Antibody Fv variants against the thiamine biosynthesis protein ThiS

Target, ThiS from Thermodesulfobacteriota: MKIRLNGDETHTQALDLLALVKARNLDPSSLVIEHNHTLVRQTSWAETRLKEGDTIELLSFVGGG

Starting Fv: VH: EVQLVQSGAEVKKPGESLKISCKGSGYTSPYYSIGWVRQMPGKGLEWMGIIIMKGSPTRYSPSFQGQVTISADKSISTAYLQWSSLKASDTAMYYCARTSIRVSEPNPFEYWGQGTLVTVSS VL: QSVLTQPPSVSGAPGQRVTISCTGSSSNIGAGNSVHWYQQLPGTAPKLLIYGNNQRASGVPDRFSGSKSGTSASLAITGLQSEDEADYYCQSADSSEKFRVFGGGTKLTVL

Here is the predicted structure of the unmutated complex.
Amino acid sequence: MKIRLNGDETHTQALDLLALVKARNLDPSSLVIEHNHTLVRQTSWAETRLKEGDTIELLSFVGGG
Amino acid sequence: EVQLVQSGAEVKKPGESLKISCKGSGYTSPYYSIGWVRQMPGKGLEWMGIIIMKGSPTRYSPSFQGQVTISADKSISTAYLQWSSLKASDTAMYYCARTSIRVSEPNPFEYWGQGTLVTVSS
Amino acid sequence: QSVLTQPPSVSGAPGQRVTISCTGSSSNIGAGNSVHWYQQLPGTAPKLLIYGNNQRASGVPDRFSGSKSGTSASLAITGLQSEDEADYYCQSADSSEKFRVFGGGTKLTVL
Repeated sequence: MKIRLNGDETHTQALDLLALVKARNLDPSSLVIEHNHTLVRQTSWAETRLKEGDTIELLSFVGGG
Repeated sequence: EVQLVQSGAEVKKPGESLKISCKGSGYTSPYYSIGWVRQMPGKGLEWMGIIIMKGSPTRYSPSFQGQVTISADKSISTAYLQWSSLKASDTAMYYCARTSIRVSEPNPFEYWGQGTLVTVSS
Repeated sequence: QSVLTQPPSVSGAPGQRVTISCTGSSSNIGAGNSVHWYQQLPGTAPKLLIYGNNQRASGVPDRFSGSKSGTSASLAITGLQSEDEADYYCQSADSSEKFRVFGGGTKLTVL
């Protein structure tokens, strides 16, 4: 499916936010996710389904590299 | 042009409360955070914690967890740092700084406030 | 003690090259985390100098450069000028404790 991830059009096979995080090898403990302009708590990532055209922001408290 | 303007200098006594502010302007992206940095007299910079302005989730340095509260009012683009009971050891310069927080980007503190001097003495 | 170790001071004459080291560990710089550098002129707020290991911030002269190797980073200043006299801080993230960390700072004196 095609989504907008951190401002870029991106194709993913992930079906939910948790699968998206795992596919990208991100550290969940430092991560904050906005799904369609709403912040989603980590406990809700597995139950937050993705759909075509979704807008997702992957944010980090500590930055990366 | 991005600017961060902090509230004015404070002179307080031990045990008093304090809330200082950092007001941002001049930017177009909502995907930023405000970090707070302490600089004790004659010492280096210490990262205290950070708040994502949208939704206000926070992360604290272990050294500052439970010692201060970071909060925000997004409607006026303002972040806050507050103490419920000041100690003499809280005497320092406090800076706010803005960073982009998207993963896979370099996330420096690109813009800094002018600082708020807090003096706590009896 | 700072998690990122910088020399407390360095000095150089006008026109010389100086370097400022930032020594970390496998949990921060060595984990692949970027290093940023800040300049703090006397009596002023810090300002961004170098980000993403080696990228100059807007308006920073090309005589400032940064590098990273292994668990360490370095800031180099060539053509040293009196206006470069300041405190310099490195910054990275700590992957094991999930927070940002500054180096202890280096005072640069121009002789």

Residues are numbered sequentially along each chain, not by an antibody scheme. All structures and binding effects here were predicted by computation, and none was measured experimentally.

The site covered strand residues of the target, including hydrophobic V32 and L59 and acidic E34 and E57, along with nearby loops and the tail from F61 onward. In the starting model, CDR-H1 and CDR-H2 met target E34, and CDR-H2 also lay against V32, L39, L59 and F61. CDR-H3 paired its backbone with that of target L58 and S60, and CDR-L3 reached target D27 and V62. This design served as the initial running best.

The first variant carried heavy-chain G55Y in CDR-H2, where the glycine had only grazed target L39. Predicted affinity increased, and the variant became the running best. The tyrosine packed against target E34 and L39 and hydrogen bonded to E34 and the backbone of H37. Heavy-chain K54 and P57 lost their packing on E34 and L39, respectively. The ring probably filled space that glycine had left open while bringing a hydroxyl to polar partners.

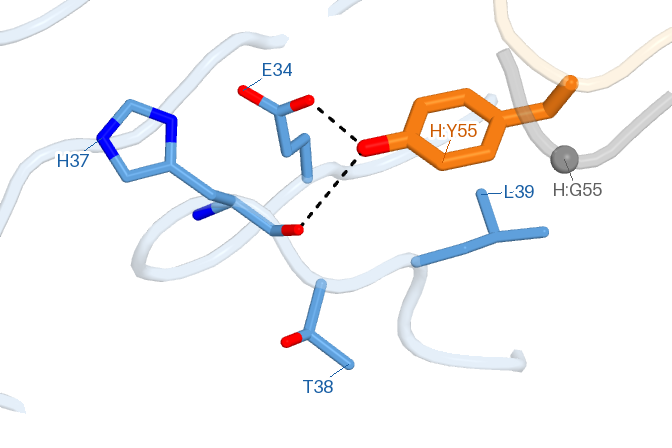
Heavy-chain G55Y, with the old residue in gray, the new side chain in orange and target E34, H37, T38 and L39 in blue. Only one of the repeated predictions is pictured each time, with dashes for its possible hydrogen bonds; the text counts only contacts that most of the models share.

Heavy-chain Y55S exchanged that tyrosine, with its contacts to target E34, H37 and L39, for a small polar residue. Predicted binding was weaker, so the tyrosine stayed. Serine still hydrogen bonded to E34 but made none of the other contacts, and heavy-chain Y31 also lost its hold on E34. A hydroxyl without the ring was apparently not enough.

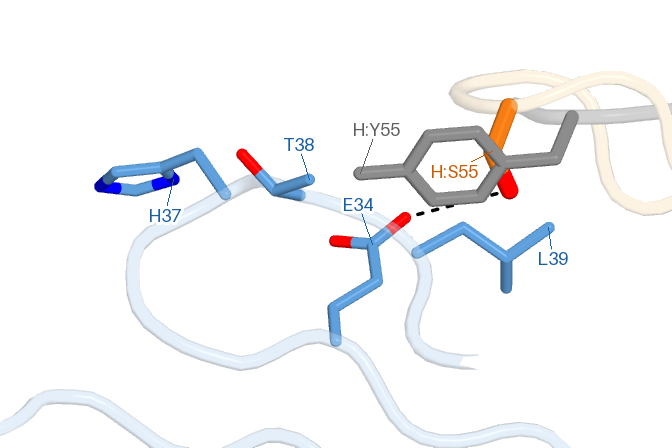
Heavy-chain Y55S beside target E34, H37, T38 and L39.

Light-chain R100E reversed a charge in CDR-L3, where the arginine had rested on target V62 and hydrogen bonded to the F61 backbone. The change was predicted to be neutral and was not kept. Glutamate retained the V62 contact and bonded to the target G63 backbone instead, while light-chain A93 lost its packing on V62. One backbone interaction may simply have stood in for another.

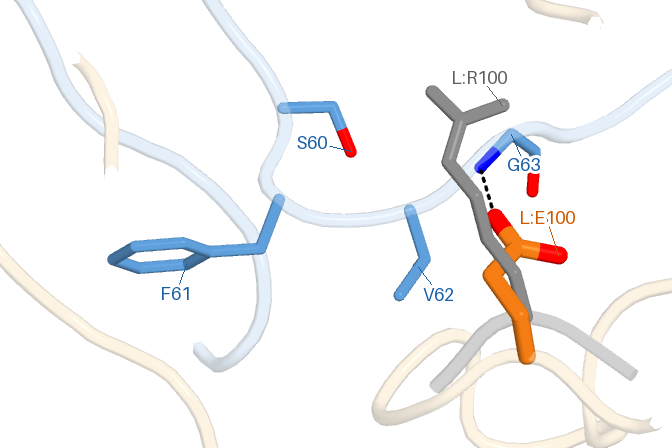
Light-chain R100E with target S60, F61, V62 and G63.

Light-chain R100L put a nonpolar side chain in place of the same arginine, next to target F61 and V62. Predicted affinity was about the same, and the running best stood. Leucine packed against V62 without a hydrogen bond. Elsewhere, heavy-chain R59 and light-chain K98 gained hydrogen bonds to target S30 and S29, respectively, and heavy-chain Y55 lost its bond to H37. Positive, negative and nonpolar residues had fared alike, suggesting that charge mattered little here.

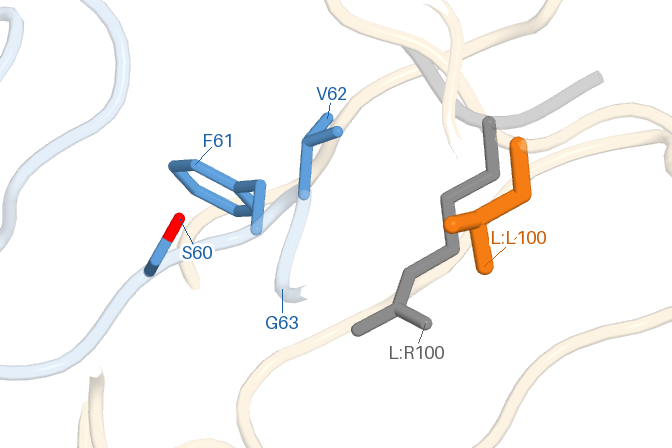
Light-chain R100L alongside target residues S60 to G63.

Heavy-chain P57I replaced a CDR-H2 proline that lay against target F61. The variant performed on a par with the running best in silico and was set aside. Isoleucine reached target V32 and L39 as well as F61. Light-chain K98 gained a hydrogen bond to target S29, while heavy-chain Y55 lost the one to H37. The wider hydrophobic contact brought no net gain, perhaps because these shifts offset one another.

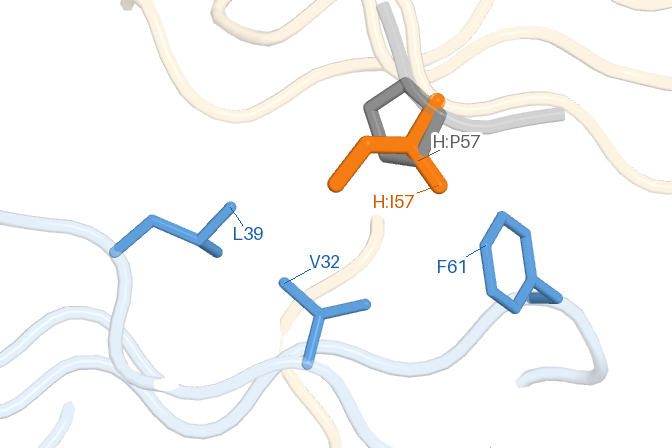
Heavy-chain P57I with target V32, L39 and F61.

The next variant combined heavy-chain R59E/light-chain R100G. The CDR-H2 arginine had packed against target F61 and hydrogen bonded to the S29 backbone, and the CDR-L3 arginine had contacted F61 and V62. Predicted affinity decreased, and neither change was retained. Glutamate kept the F61 packing but not the S29 bond, and glycine scarcely reached V62. Heavy-chain W47 picked up a V62 contact, but the salt bridge from light-chain K98 to target D27 disappeared. Lost polar contacts, lost side-chain bulk or both could have been responsible, as neither change was tested alone.

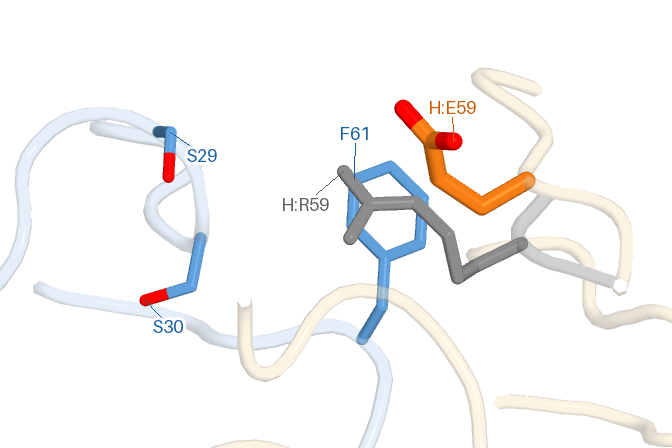
Heavy-chain R59E near target S29, S30 and F61.

Light-chain F99V shrank a CDR-L3 residue that had only marginal contact with target V62. This was predicted to be beneficial and entered the running best. Valine was just as peripheral, and no contacts changed elsewhere, so the contacts did not explain the gain.

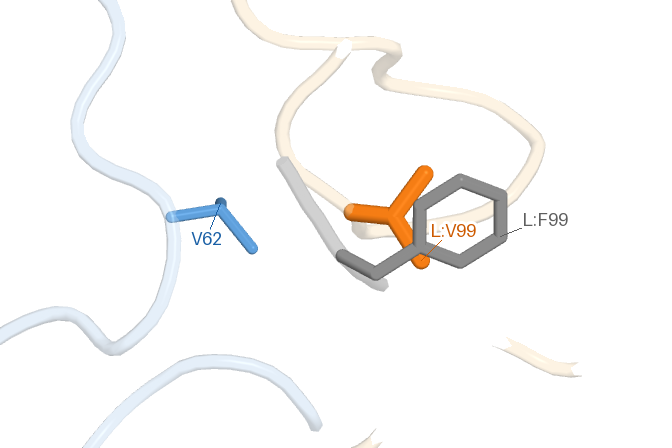
Light-chain F99V next to target V62.

Heavy-chain I101A trimmed a CDR-H3 residue that sat against target L59 and shared a backbone hydrogen bond with S60. Predicted binding was stronger, and the alanine was carried forward. It preserved both interactions, while heavy-chain I52 gained packing on L59 and heavy-chain S104 formed a hydrogen bond to target N6. A methyl group seemed sufficient, and removing bulk may have let neighboring residues settle closer to the target.

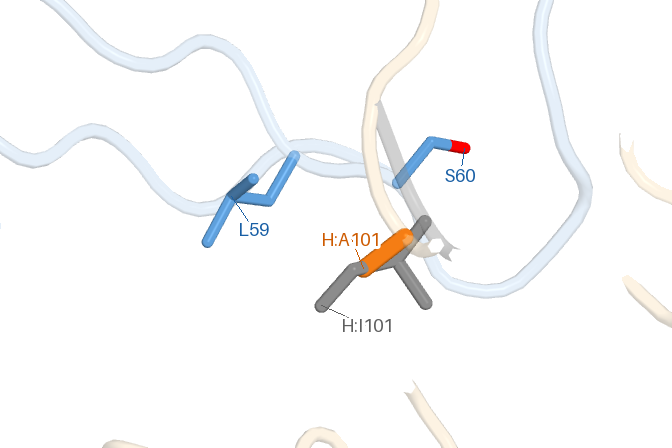
Heavy-chain I101A with target L59 and S60.

Heavy-chain I50L altered the branching of a CDR-H2 side chain that touched target F61. Predicted affinity was essentially unchanged, so isoleucine remained. Leucine also packed against F61, although heavy-chain V103 lost its packing on target L59. The phenyl ring appeared to accept either aliphatic shape.

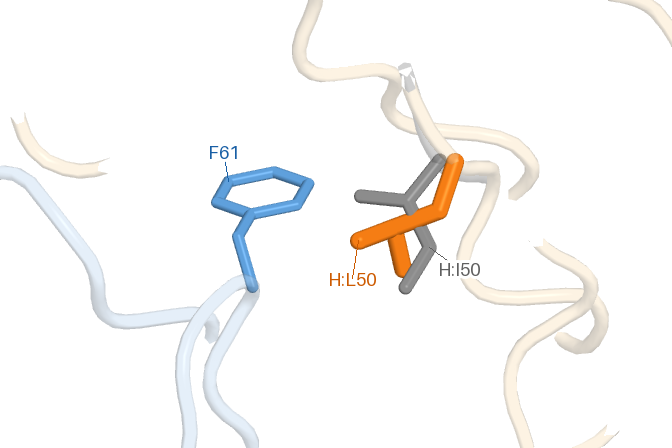
Heavy-chain I50L beside target F61.

Heavy-chain T58I, also in CDR-H2, replaced a threonine that merely brushed target F61. It was predicted to be neutral and was left out. Isoleucine engaged F61 no further, so its added hydrophobic surface probably had little to cover.

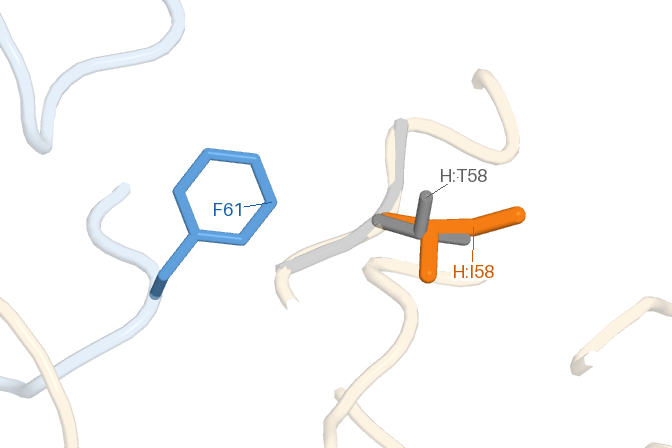
Heavy-chain T58I shown with target F61.

Light-chain A93P/R100E changed two CDR-L3 positions. The alanine had been at the edge of contact with target V62, and the arginine had packed against V62 and bonded to the F61 backbone. The pair outperformed the running best in silico, and both changes were kept. Proline packed against target G63, and glutamate contacted V62 and hydrogen bonded to the G63 backbone. New packing also joined light-chain N33 to target G64, heavy-chain R59 to S30 and heavy-chain V103 to L26, while heavy-chain N107 lost its bond to the G64 backbone. Proline may have steadied the loop against the glycine-rich tail. R100E alone had been neutral on an earlier background, which pointed to the proline or the combination, but A93P was never tested separately.

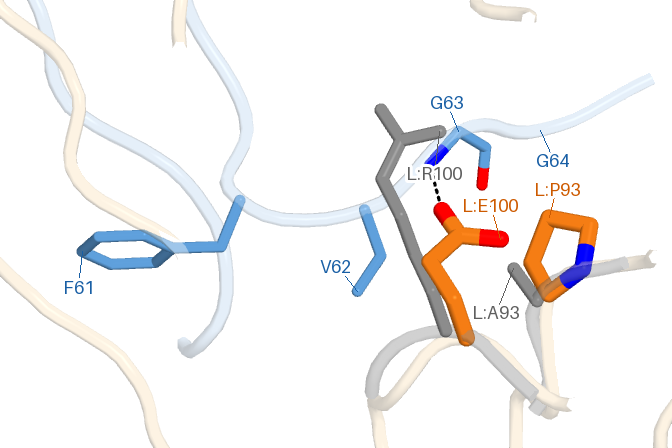
Light-chain A93P/R100E with target F61, V62, G63 and G64.

Heavy-chain V103Q replaced a CDR-H3 valine that lay against target L26, L58 and L59 and hydrogen bonded through its backbone to N6 and L58. Predicted binding was comparable, and the valine stayed. Glutamine kept the backbone pairing with L58 and packed against target L26, L31, L58 and S60, while heavy-chain R59 lost its packing on S30. The backbone pairing, available to either residue, may have mattered more than side-chain identity.

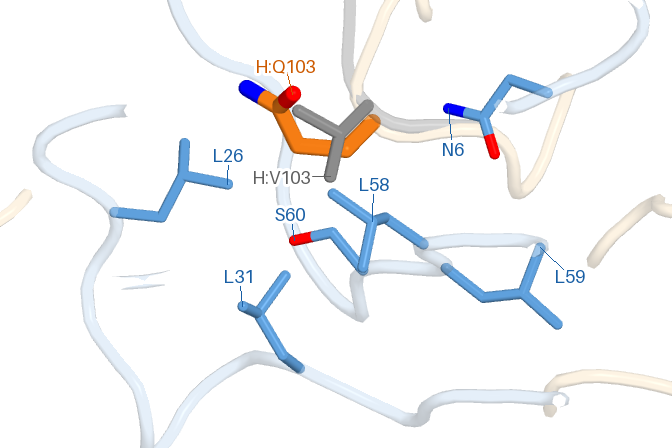
Heavy-chain V103Q among target N6, L26, L31, L58, L59 and S60.

Heavy-chain Y55L substituted the CDR-H2 tyrosine, which in the running best packed against target E34 and L39 and hydrogen bonded to E34. Predicted affinity was lower, and tyrosine was retained. Leucine packed against both residues, and heavy-chain K54 gained packing on E34, but the hydrogen bond from position 55 was gone. Serine had offered the bond without the packing and leucine the reverse, so tyrosine's advantage probably lay in supplying both.

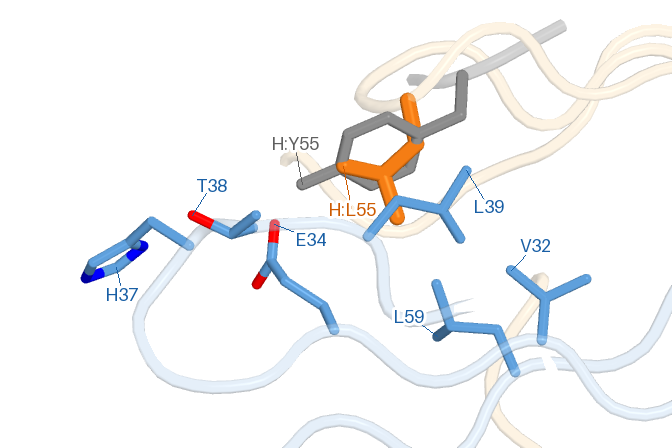
Heavy-chain Y55L with target V32, E34, H37, T38, L39 and L59.

Heavy-chain K54Q removed the charge from a CDR-H2 lysine that formed a salt bridge with target E34. Predicted affinity held roughly steady, leaving the running best as it was. Glutamine hydrogen bonded to E34, and heavy-chain Y55 regained its bond to the target H37 backbone. A neutral donor seemed able to serve about as well as a cation.

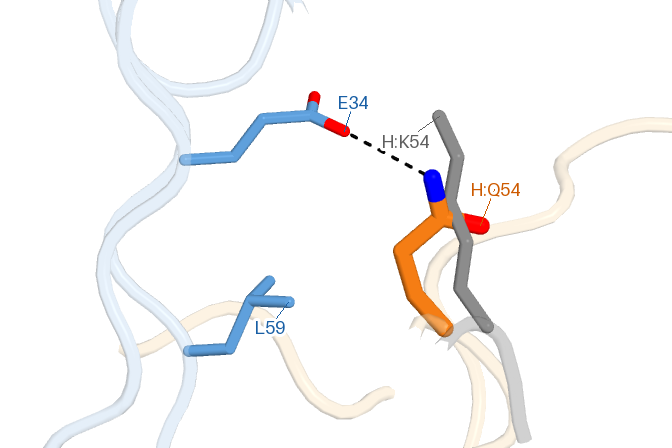
Heavy-chain K54Q near target E34 and L59.

Heavy-chain Y31R replaced a CDR-H1 tyrosine that hydrogen bonded to target E34 and packed across E34, E57 and L59. The change was predicted to be strongly deleterious and was discarded. Arginine formed a salt bridge with E57 and still touched E57 and L59, but no longer engaged E34. Light-chain K98 gained packing on target S29, and heavy-chain R59 lost it on S30. Although this patch was acidic, a positive charge apparently could not make up for the fit of the ring and its bond to E34.

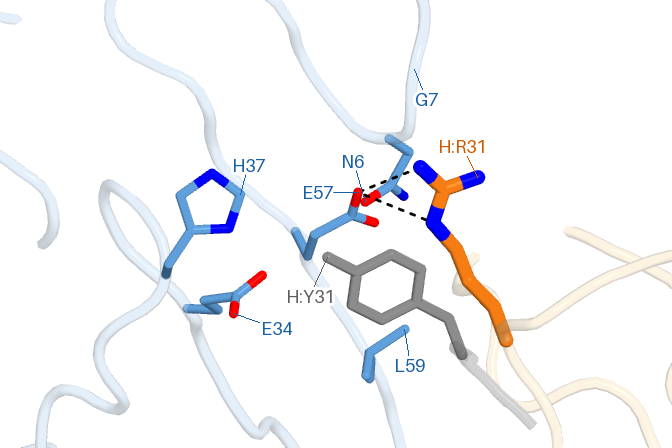
Heavy-chain Y31R with target N6, G7, E34, H37, E57 and L59.

The best design overall carried heavy-chain G55Y/I101A and light-chain A93P/F99V/R100E. Its predicted affinity was far higher than that of the starting Fv, and its interface was modelled with confidence.

Final Fv: VH: EVQLVQSGAEVKKPGESLKISCKGSGYTSPYYSIGWVRQMPGKGLEWMGIIIMKYSPTRYSPSFQGQVTISADKSISTAYLQWSSLKASDTAMYYCARTSARVSEPNPFEYWGQGTLVTVSS VL: QSVLTQPPSVSGAPGQRVTISCTGSSSNIGAGNSVHWYQQLPGTAPKLLIYGNNQRASGVPDRFSGSKSGTSASLAITGLQSEDEADYYCQSPDSSEKVEVFGGGTKLTVL

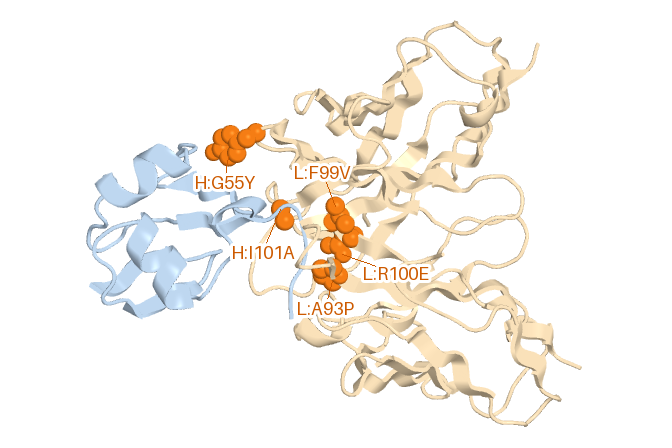
The whole final complex, with the target in pale blue, the Fv in pale orange and the side chains that differ from the start as orange spheres.

Taken together, the predictions favored tyrosines at heavy-chain 31 and 55, each hydrogen bonding to target E34 while covering a nearby leucine. Either lysine or glutamine at heavy-chain 54 could give E34 another partner. Along target L58 to S60, they favored backbone pairing by CDR-H3, with alanine over isoleucine at heavy-chain 101 and either valine or glutamine at 103. Nonpolar heavy-chain residues at 50, 52 and 57 covered target F61, and salt bridges linked heavy-chain R102 to target E57 and light-chain K98 to target D27, although I52, R102 and K98 were never varied. At the target's tail, the preferred light-chain arrangement was proline at 93 together with glutamate at 100, plus valine over phenylalanine at 99.

Larger hydrophobic residues at heavy-chain 57 or 58 brought no predicted benefit. The predictions disfavored serine, leucine or glycine at heavy-chain 55, the combination heavy-chain R59E/light-chain R100G, and above all trading the tyrosine at heavy-chain 31 for arginine.